Scientist: A phenylalanine on a strand beside a helix is this site's most distinctive residue. It belongs to a putative copper/potassium-transporting ATPase from Cytophagales, possibly just one domain of it.

The target sequence is MKTHTFEHTNIKCAACEEKIQGAFAQEARIDSFQVDLQHADRPLTVQTGDNMTTEEVSNLIYKAGYEAKPAKKGLFKKLFNK

The starting nanobody is QVKLEESGGGSVQAGGSLRLSCAASGHTFSNKIMGWFRQVPGKEREGVARIYTGVGVTWYADSVRDRFTISQDNAKNTVYLQMNSLKLEDTAIYYCTLGNFVLRPGEEPERVWGQGTQVTVSS

Predicted complex (target, then binder):
């Protein structure tokens, strides 16, 4: 299992999160996700199988009408849960 | 604690049909990702079909699209996989799965797996 972290997103509300849910539900490699709507940057984490790249996750977000900035360096970053 | 009860497997001739069932117990049956993976021994599991319960959004692997249909009966906390036009390559152990698709703060990702049911397609 692989976790993709996006430090900044424009996923601003529950309705926006629902659109992401719908888009992600179409991709079997995605196991779960979390957006912290209470945080000003709306950070997002996505759990996938090992065969899915962060670029592929970003493309799904873009197709849903949103943007997400991947975490730089990809190292550990505690999940952005506030 | 969530438990999954799988049924409906068995043997069938190529071109035939089977219907798998997976009943979930121990929790409210809403806002889950449920579905089926299959595995041929010695190979990796592959996703077959899944459904986001309540909303009803479905997904199918290309190899089964238009032959398999996943559906839900929320009153029975059950999902079904209707498998039509079965082929020899559909022979596998089929596993029902359930997971929380949207994680709440502090939740860890996890997926519950059934015990598996054998589907055998012969010519």
């Amino acid at each position: 299992m692989k976790t993709h972290t996006f430090e900044h997103t424009n996923i601003k509300c529950a309705a926006c999160e629902e659109k992401i849910q719908g888009a992600f539900a179409q991709e079997a490699r995605i196991d779960s996700f979390q957006v912290d709507l209470q945080h000003a940057d709306r950070p997002l984490t996505v759990q996938t199988g090992d065969n899915m790249t962060t670029e592929e996750v970003s493309n799904l977000i873009y197709k849903a009408g949103y943007e997400a900035k991947p975490a730089k360096k990809g190292l550990f970053k505690k999940l952005f849960n506030k | 604690q969530v438990k999954l009860e799988e049924s409906g497997g068995g043997s069938v001739q190529a071109g035939g049909s089977l219907r798998l069932s997976c009943a979930a117990s121990g929790h409210t049956f809403s806002n889950k990702i449920m579905g089926w993976f299959r595995q041929v021994p010695g190979k990796e599991r592959e996703g077959v079909a899944r459904i986001y319960t309540g909303v009803g959004v479905t997904w199918y692997a290309d190899s089964v699209r238009d032959r398999f249909t996943i559906s839900q009966d929320n009153a029975k906390n059950t999902v079904y996989l209707q498998m039509n036009s079965l082929k020899l390559e559909d022979t596998a152990i089929y596993y029902c799965t359930l997971g929380n698709f949207v994680l709440r703060p502090g939740e860890e990702p996890e997926r519950v797996w059934g015990q598996g049911t054998q589907v055998t397609v012969s010519s």

Colleague: Every structure and binding effect we discuss is inferred by computation, not observed. Numbering is sequential along each chain, with no antibody scheme, so that phenylalanine is the target's F33. Swaps are always in the binder, and each variant is compared with the incumbent, the best design so far.

Scientist: Take T58V/V102G/G106R. In CDR3, V102 rests against the target's Q21 and F33, and G106 grazes its Q34. T58, in CDR2, has no steady contact.

Colleague: That variant is a poorer predicted binder, with no reliable placement on the target. Glycine removes a packing side chain and may loosen the loop, though the other swaps could share the blame.

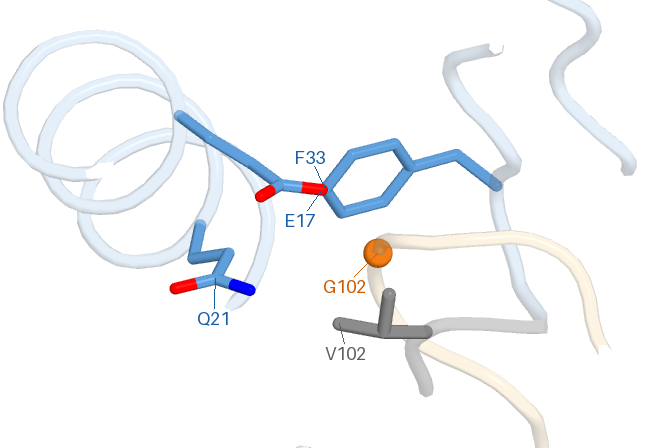
V102G is shown near target E17, Q21 and F33, with the old side chain gray, the new one orange and target residues blue. Dashes in these pictures mark polar contacts in a single prediction; the text counts only contacts that most of the models share.

Scientist: What about R50Q? In CDR2, R50 hydrogen-bonds to the target backbone at A25, E27 and I30, and lies against A28.

Colleague: It is a far poorer predicted binder, and its pose is uncertain. Arginine can donate hydrogen bonds to several backbone carbonyls where the target's helix turns into a loop. Glutamine, shorter and neutral, probably cannot span them.

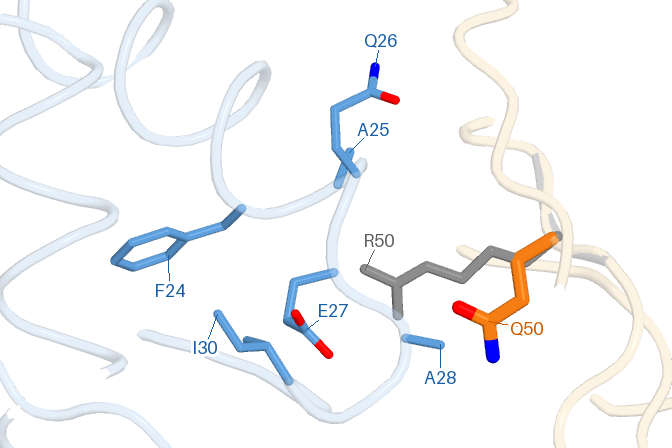
R50Q is overlaid on the incumbent's pose, near target A25, E27, A28 and I30.

Scientist: And R50W, replacing that same backbone-binding arginine with a large ring?

Colleague: This gives a poorer predicted binder, again without a dependable pose. Tryptophan has bulk but only one donor and no charge, so size alone seems insufficient.

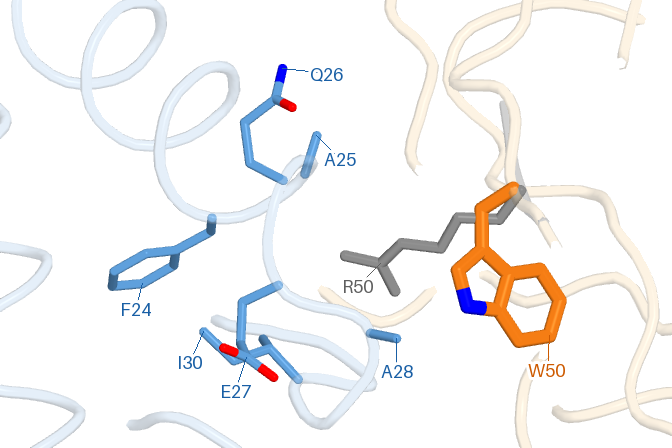
R50W is overlaid on the incumbent's pose, near target A25, E27, A28 and I30.

Scientist: R50D/F101H/L103Q changes that arginine and two CDR3 residues. F101 packs against the target's Q21, F24, A25, I30, D31 and F33, and L103 against its S32, F33 and Q34. Both form backbone hydrogen bonds with F33.

Colleague: The result is a much poorer predicted binder with no clear docking position. Aspartate would face carbonyl oxygens with negative charge, while two hydrophobic contacts turn polar. Any of these could hurt.

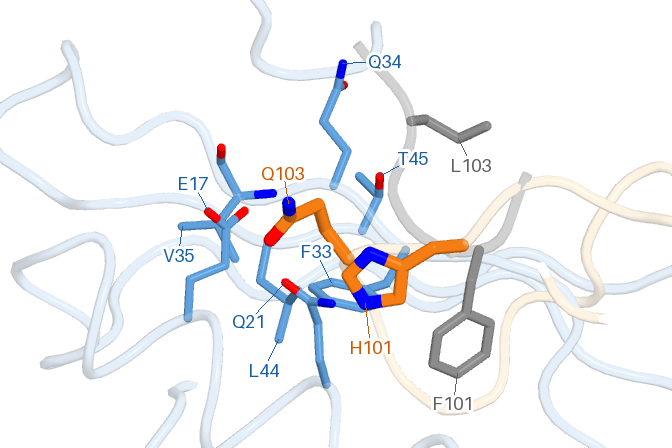
F101H/L103Q is overlaid on the incumbent's pose, near target Q21, F33 and Q34.

Scientist: How does R50V/L103Q/P109N fare? Besides R50's backbone bonds and L103's strand contacts, it involves P109 in CDR3, which touches the target's M1 and Q47.

Colleague: It is a far poorer predicted binder, and no convincing complex emerges. Valine's side chain cannot hydrogen-bond, which may be explanation enough, so we learn little about P109.

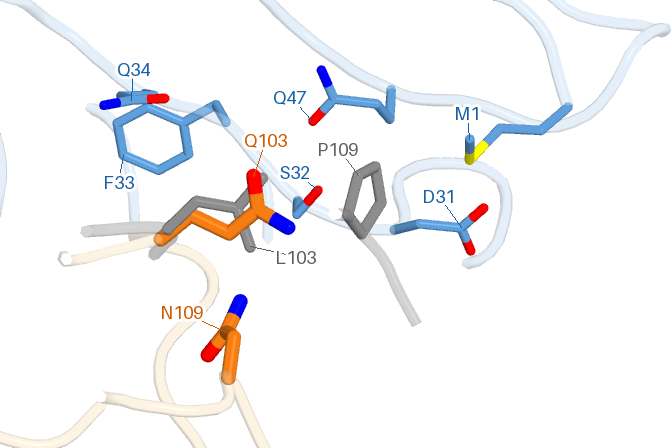
L103Q/P109N is shown near target M1, S32, F33, Q34 and Q47.

Scientist: Suppose L103H comes alone, changing the leucine that lies along the target's S32, F33 and Q34.

Colleague: That one swap makes a much poorer predicted binder, with no settled pose. Histidine keeps the same backbone atoms, so the side chain evidently matters. Leucine's shape and nonpolar surface may help hold the main chain against the target strand.

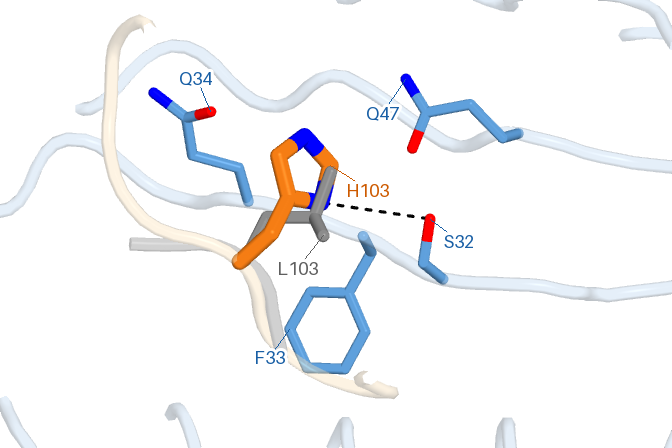
L103H is shown near target S32, F33, Q34 and Q47.

Scientist: Consider F101G/P109L/R111W. F101 sits between the target's helix and strand, P109 touches its M1 and Q47, and R111, also in CDR3, forms a salt bridge with its D31.

Colleague: We get a far poorer predicted binder that cannot be placed with confidence. Removing the phenyl ring probably leaves a gap, but the salt bridge and the proline's rigidity go too.

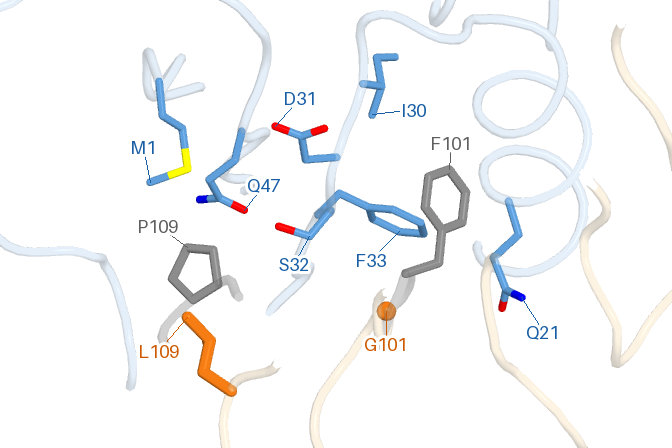
F101G/P109L is overlaid on the incumbent's pose, near target M1, Q21, F33 and Q47.

Scientist: What of T58S, where the threonine makes no lasting target contact?

Colleague: It is neither a better nor a poorer predicted binder, and the incumbent stays. Serine also makes no steady contact, so the missing methyl group seems unimportant.

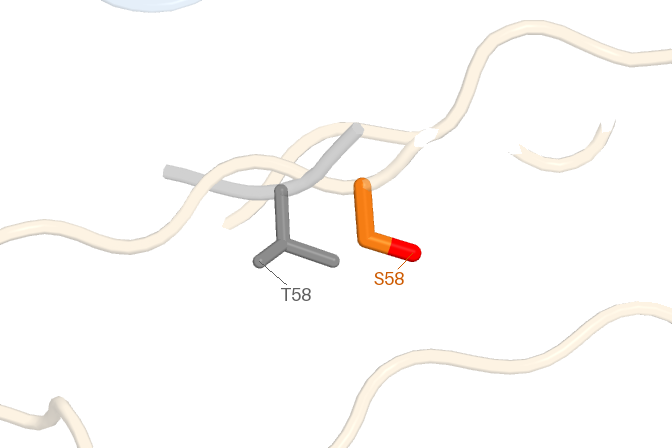
T58S is shown, with no target residue close enough to draw.

Scientist: L103F/R111D replaces the leucine on the target strand and the arginine paired with the target's D31.

Colleague: The pair yields a much poorer predicted binder, its placement unresolved. Phenylalanine may be too bulky despite being hydrophobic, and aspartate could repel D31. Their effects cannot be separated.

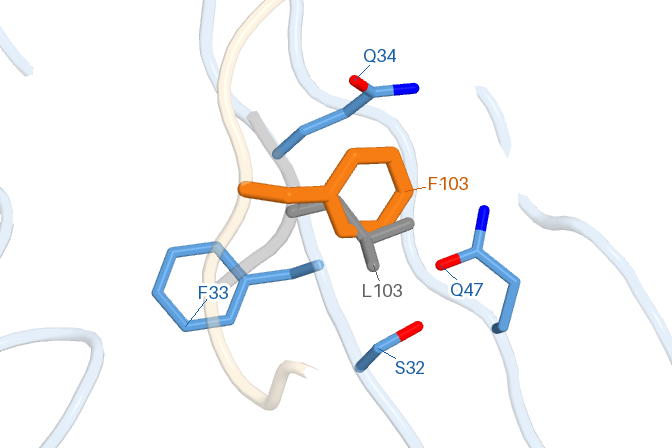
L103F is shown near target S32, F33, Q34 and Q47.

Scientist: Now G54K/R104T/P105R. G54, in CDR2, has no steady contact. In CDR3, R104's backbone hydrogen-bonds to the target's Q34, which P105 only brushes.

Colleague: This is a better predicted binder and becomes the incumbent. T104 keeps the backbone bond, K54 grazes the target's E18 and Q21, and R105 brushes its Q34 and Q38. F101 loses its contact with target I30. Added charge near the acidic E18 may help, but such light contacts don't identify the cause.

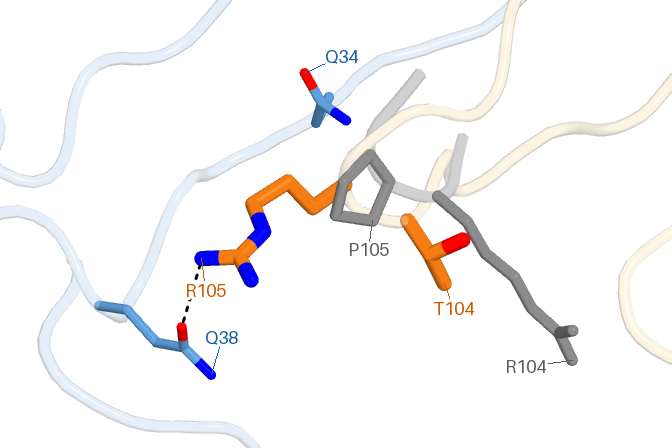
R104T/P105R is shown near target Q34 and Q38.

Scientist: What does V55L do? That CDR2 valine has no steady hold on the target.

Colleague: It makes a better predicted binder and is carried forward. L55 packs against E18 and Q21 on the target helix, and the binder's K54 gains a hydrogen bond to Q21. Leucine's extra reach probably lets it meet the nonpolar stems of those polar side chains.

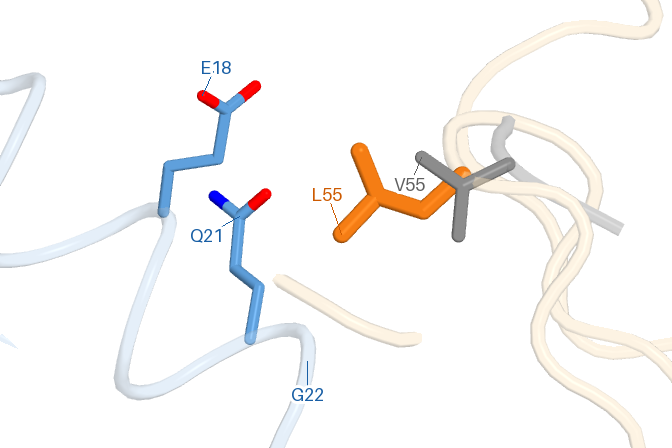
V55L is shown near target E18, Q21 and G22.

Scientist: And F29I/E110Y, in CDR1 and CDR3? Neither old residue touches the target consistently.

Colleague: The variant is a better predicted binder, so both swaps stay. Neither new residue makes steady contact, while Y52 loses its hydrogen bond to target Q21 and P109 its packing against target Q47. The contacts don't explain the gain.

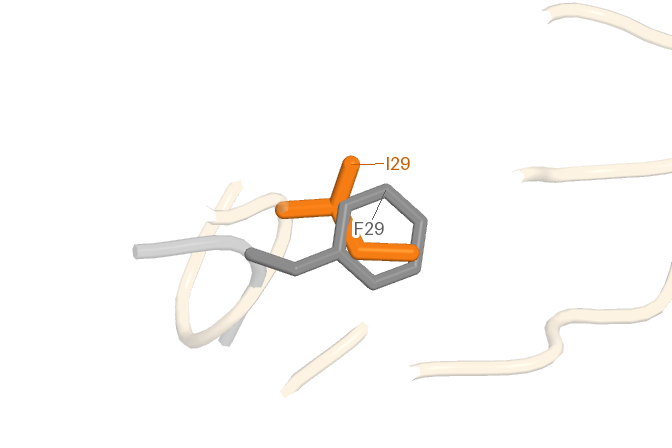
F29I is shown, with no target residue close enough to draw.

Scientist: F101Y adds just a hydroxyl. In this incumbent, F101 packs against the target's F24, A25, D31, S32 and F33, with backbone bonding to F33.

Colleague: It is a far poorer predicted binder, lacking a trustworthy pose. The ring seems to occupy a snug, largely nonpolar space, where a hydroxyl could clash or be buried without a partner.

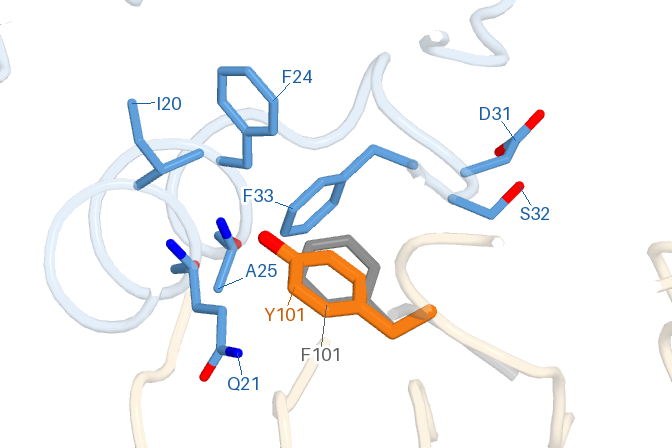
F101Y is overlaid on the incumbent's pose, near target I20, F24, A25 and F33.

Scientist: How about Y52W/N100D? Y52, in CDR2, lies against the target's Q21 and A25, and N100, in CDR3, skims its D31 and S32.

Colleague: Together they give a much poorer predicted binder. Both new residues keep those contacts, but K54's hydrogen bond and L55's packing with target Q21 disappear, as does F101's contact with target S32. The larger ring may displace its neighbours, or the aspartate may repel D31.

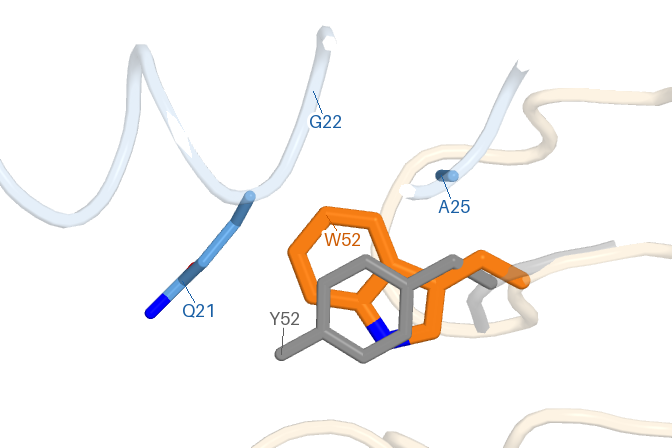
Y52W is shown near target Q21, G22 and A25.

Scientist: Take I33L/T104R/R111K. The binder's I33, in CDR1, just reaches the target's D31. T104's backbone bonds to target Q34, and R111 now hydrogen-bonds to D31's backbone.

Colleague: That is a better predicted binder, and it takes over as incumbent. L33 packs against D31, and F101 regains contact with target Q21. The restored R104 and the new K111 only graze Q34 and D31, respectively. Closer packing may outweigh the lost hydrogen bonds, though no swap is isolated.

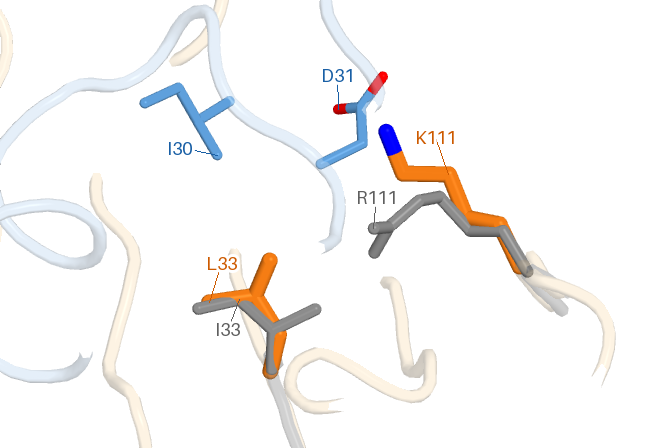
I33L/R111K is shown near target I30 and D31.

Scientist: What happens with Y52S/W59K/F101E? Y52 covers the target's Q21 and A25, W59 in CDR2 covers its Q26 and A28, and F101 nestles by its F24 and F33.

Colleague: A far poorer predicted binder results, with no credible pose. Three aromatic side chains go at once, and burying glutamate in the phenyl ring's place is probably costly.

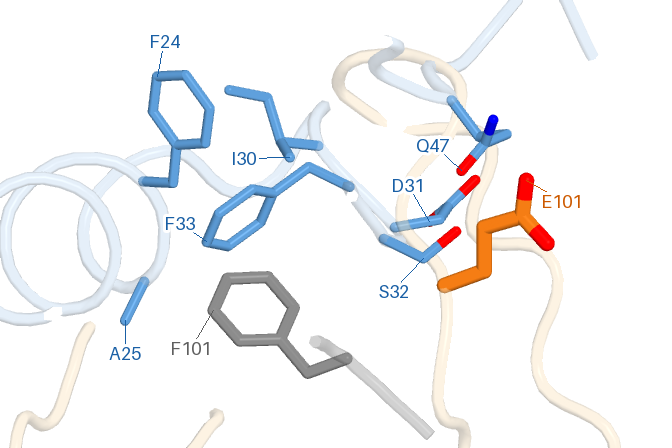
F101E is overlaid on the incumbent's pose, near target F24, I30, D31 and F33.

Scientist: Then there is V57I/F101Y/L103M. V57, in CDR2, touches the target's A25 and Q26, while F101 and L103 flank its F33.

Colleague: It is a much poorer predicted binder, with an uncertain binding position. F101Y alone was enough for a large predicted loss earlier, so this says little about the isoleucine or methionine.

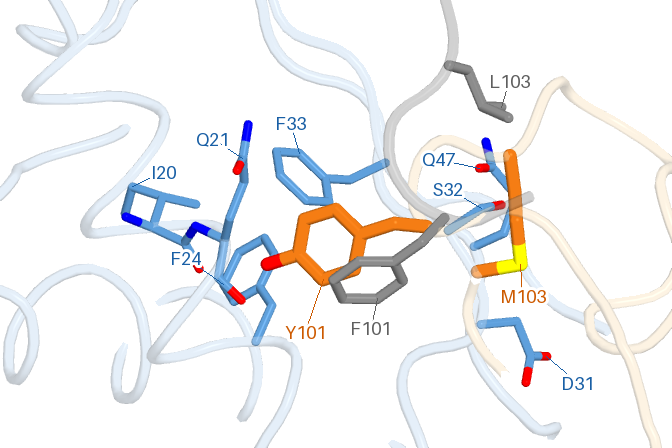
F101Y/L103M is overlaid on the incumbent's pose, near target F24, S32, F33 and Q47.

Scientist: And F101V/L103T, at those same two residues that pack and hydrogen-bond along the target's F33?

Colleague: This is a far poorer predicted binder, and no firm pose appears. Branching at the beta carbon generally suits strands, but these shorter side chains probably leave space unfilled.

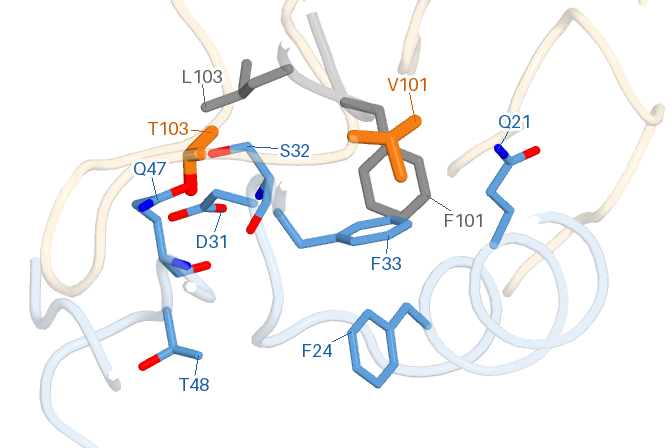
F101V/L103T is overlaid on the incumbent's pose, near target F24, S32, F33 and Q47.

Scientist: Which design comes out best overall?

Colleague: The incumbent carrying F29I/I33L/G54K/V55L/P105R/E110Y/R111K, with position 104 back to arginine. It is a far better predicted binder than the start, with a confidently modelled interface.

Its sequence is QVKLEESGGGSVQAGGSLRLSCAASGHTISNKLMGWFRQVPGKEREGVARIYTKLGVTWYADSVRDRFTISQDNAKNTVYLQMNSLKLEDTAIYYCTLGNFVLRRGEEPYKVWGQGTQVTVSS

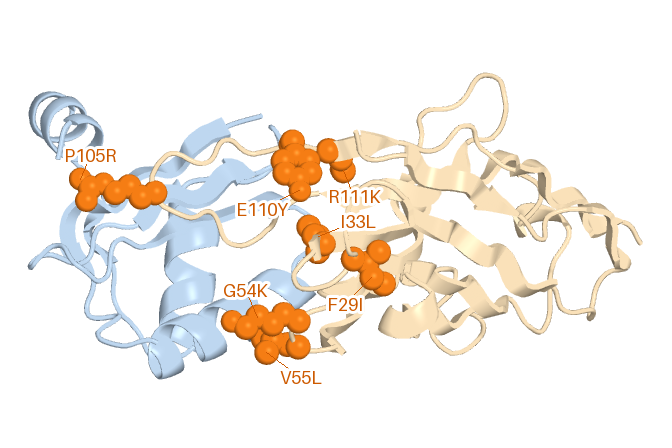
The whole final complex is shown with the target pale blue, the binder pale orange and side chains that differ from the start as orange spheres.

Scientist: So what does this target want from a binder?

Colleague: The predictions favor keeping three binder residues: R50 to hydrogen-bond with the target backbone at F24, A25, E27 and I30; F101 to fit between helix and strand; and L103 to lie along the strand. The latter two also pair with the backbone of target F33, with V102 packing between them.

Around that core, they favor leucine at binder position 55, reaching the target's E18 and Q21. The best design also covers the helix and adjoining loop with Y52, V57 and W59, bonds K54 to target Q21 and sets L33 against target D31, though these are not tested singly.

They disfavor replacing R50, adding even a hydroxyl to F101, or putting histidine at 103. Acidic binder residues near the target's D31 also look risky, but that evidence comes only from combined swaps.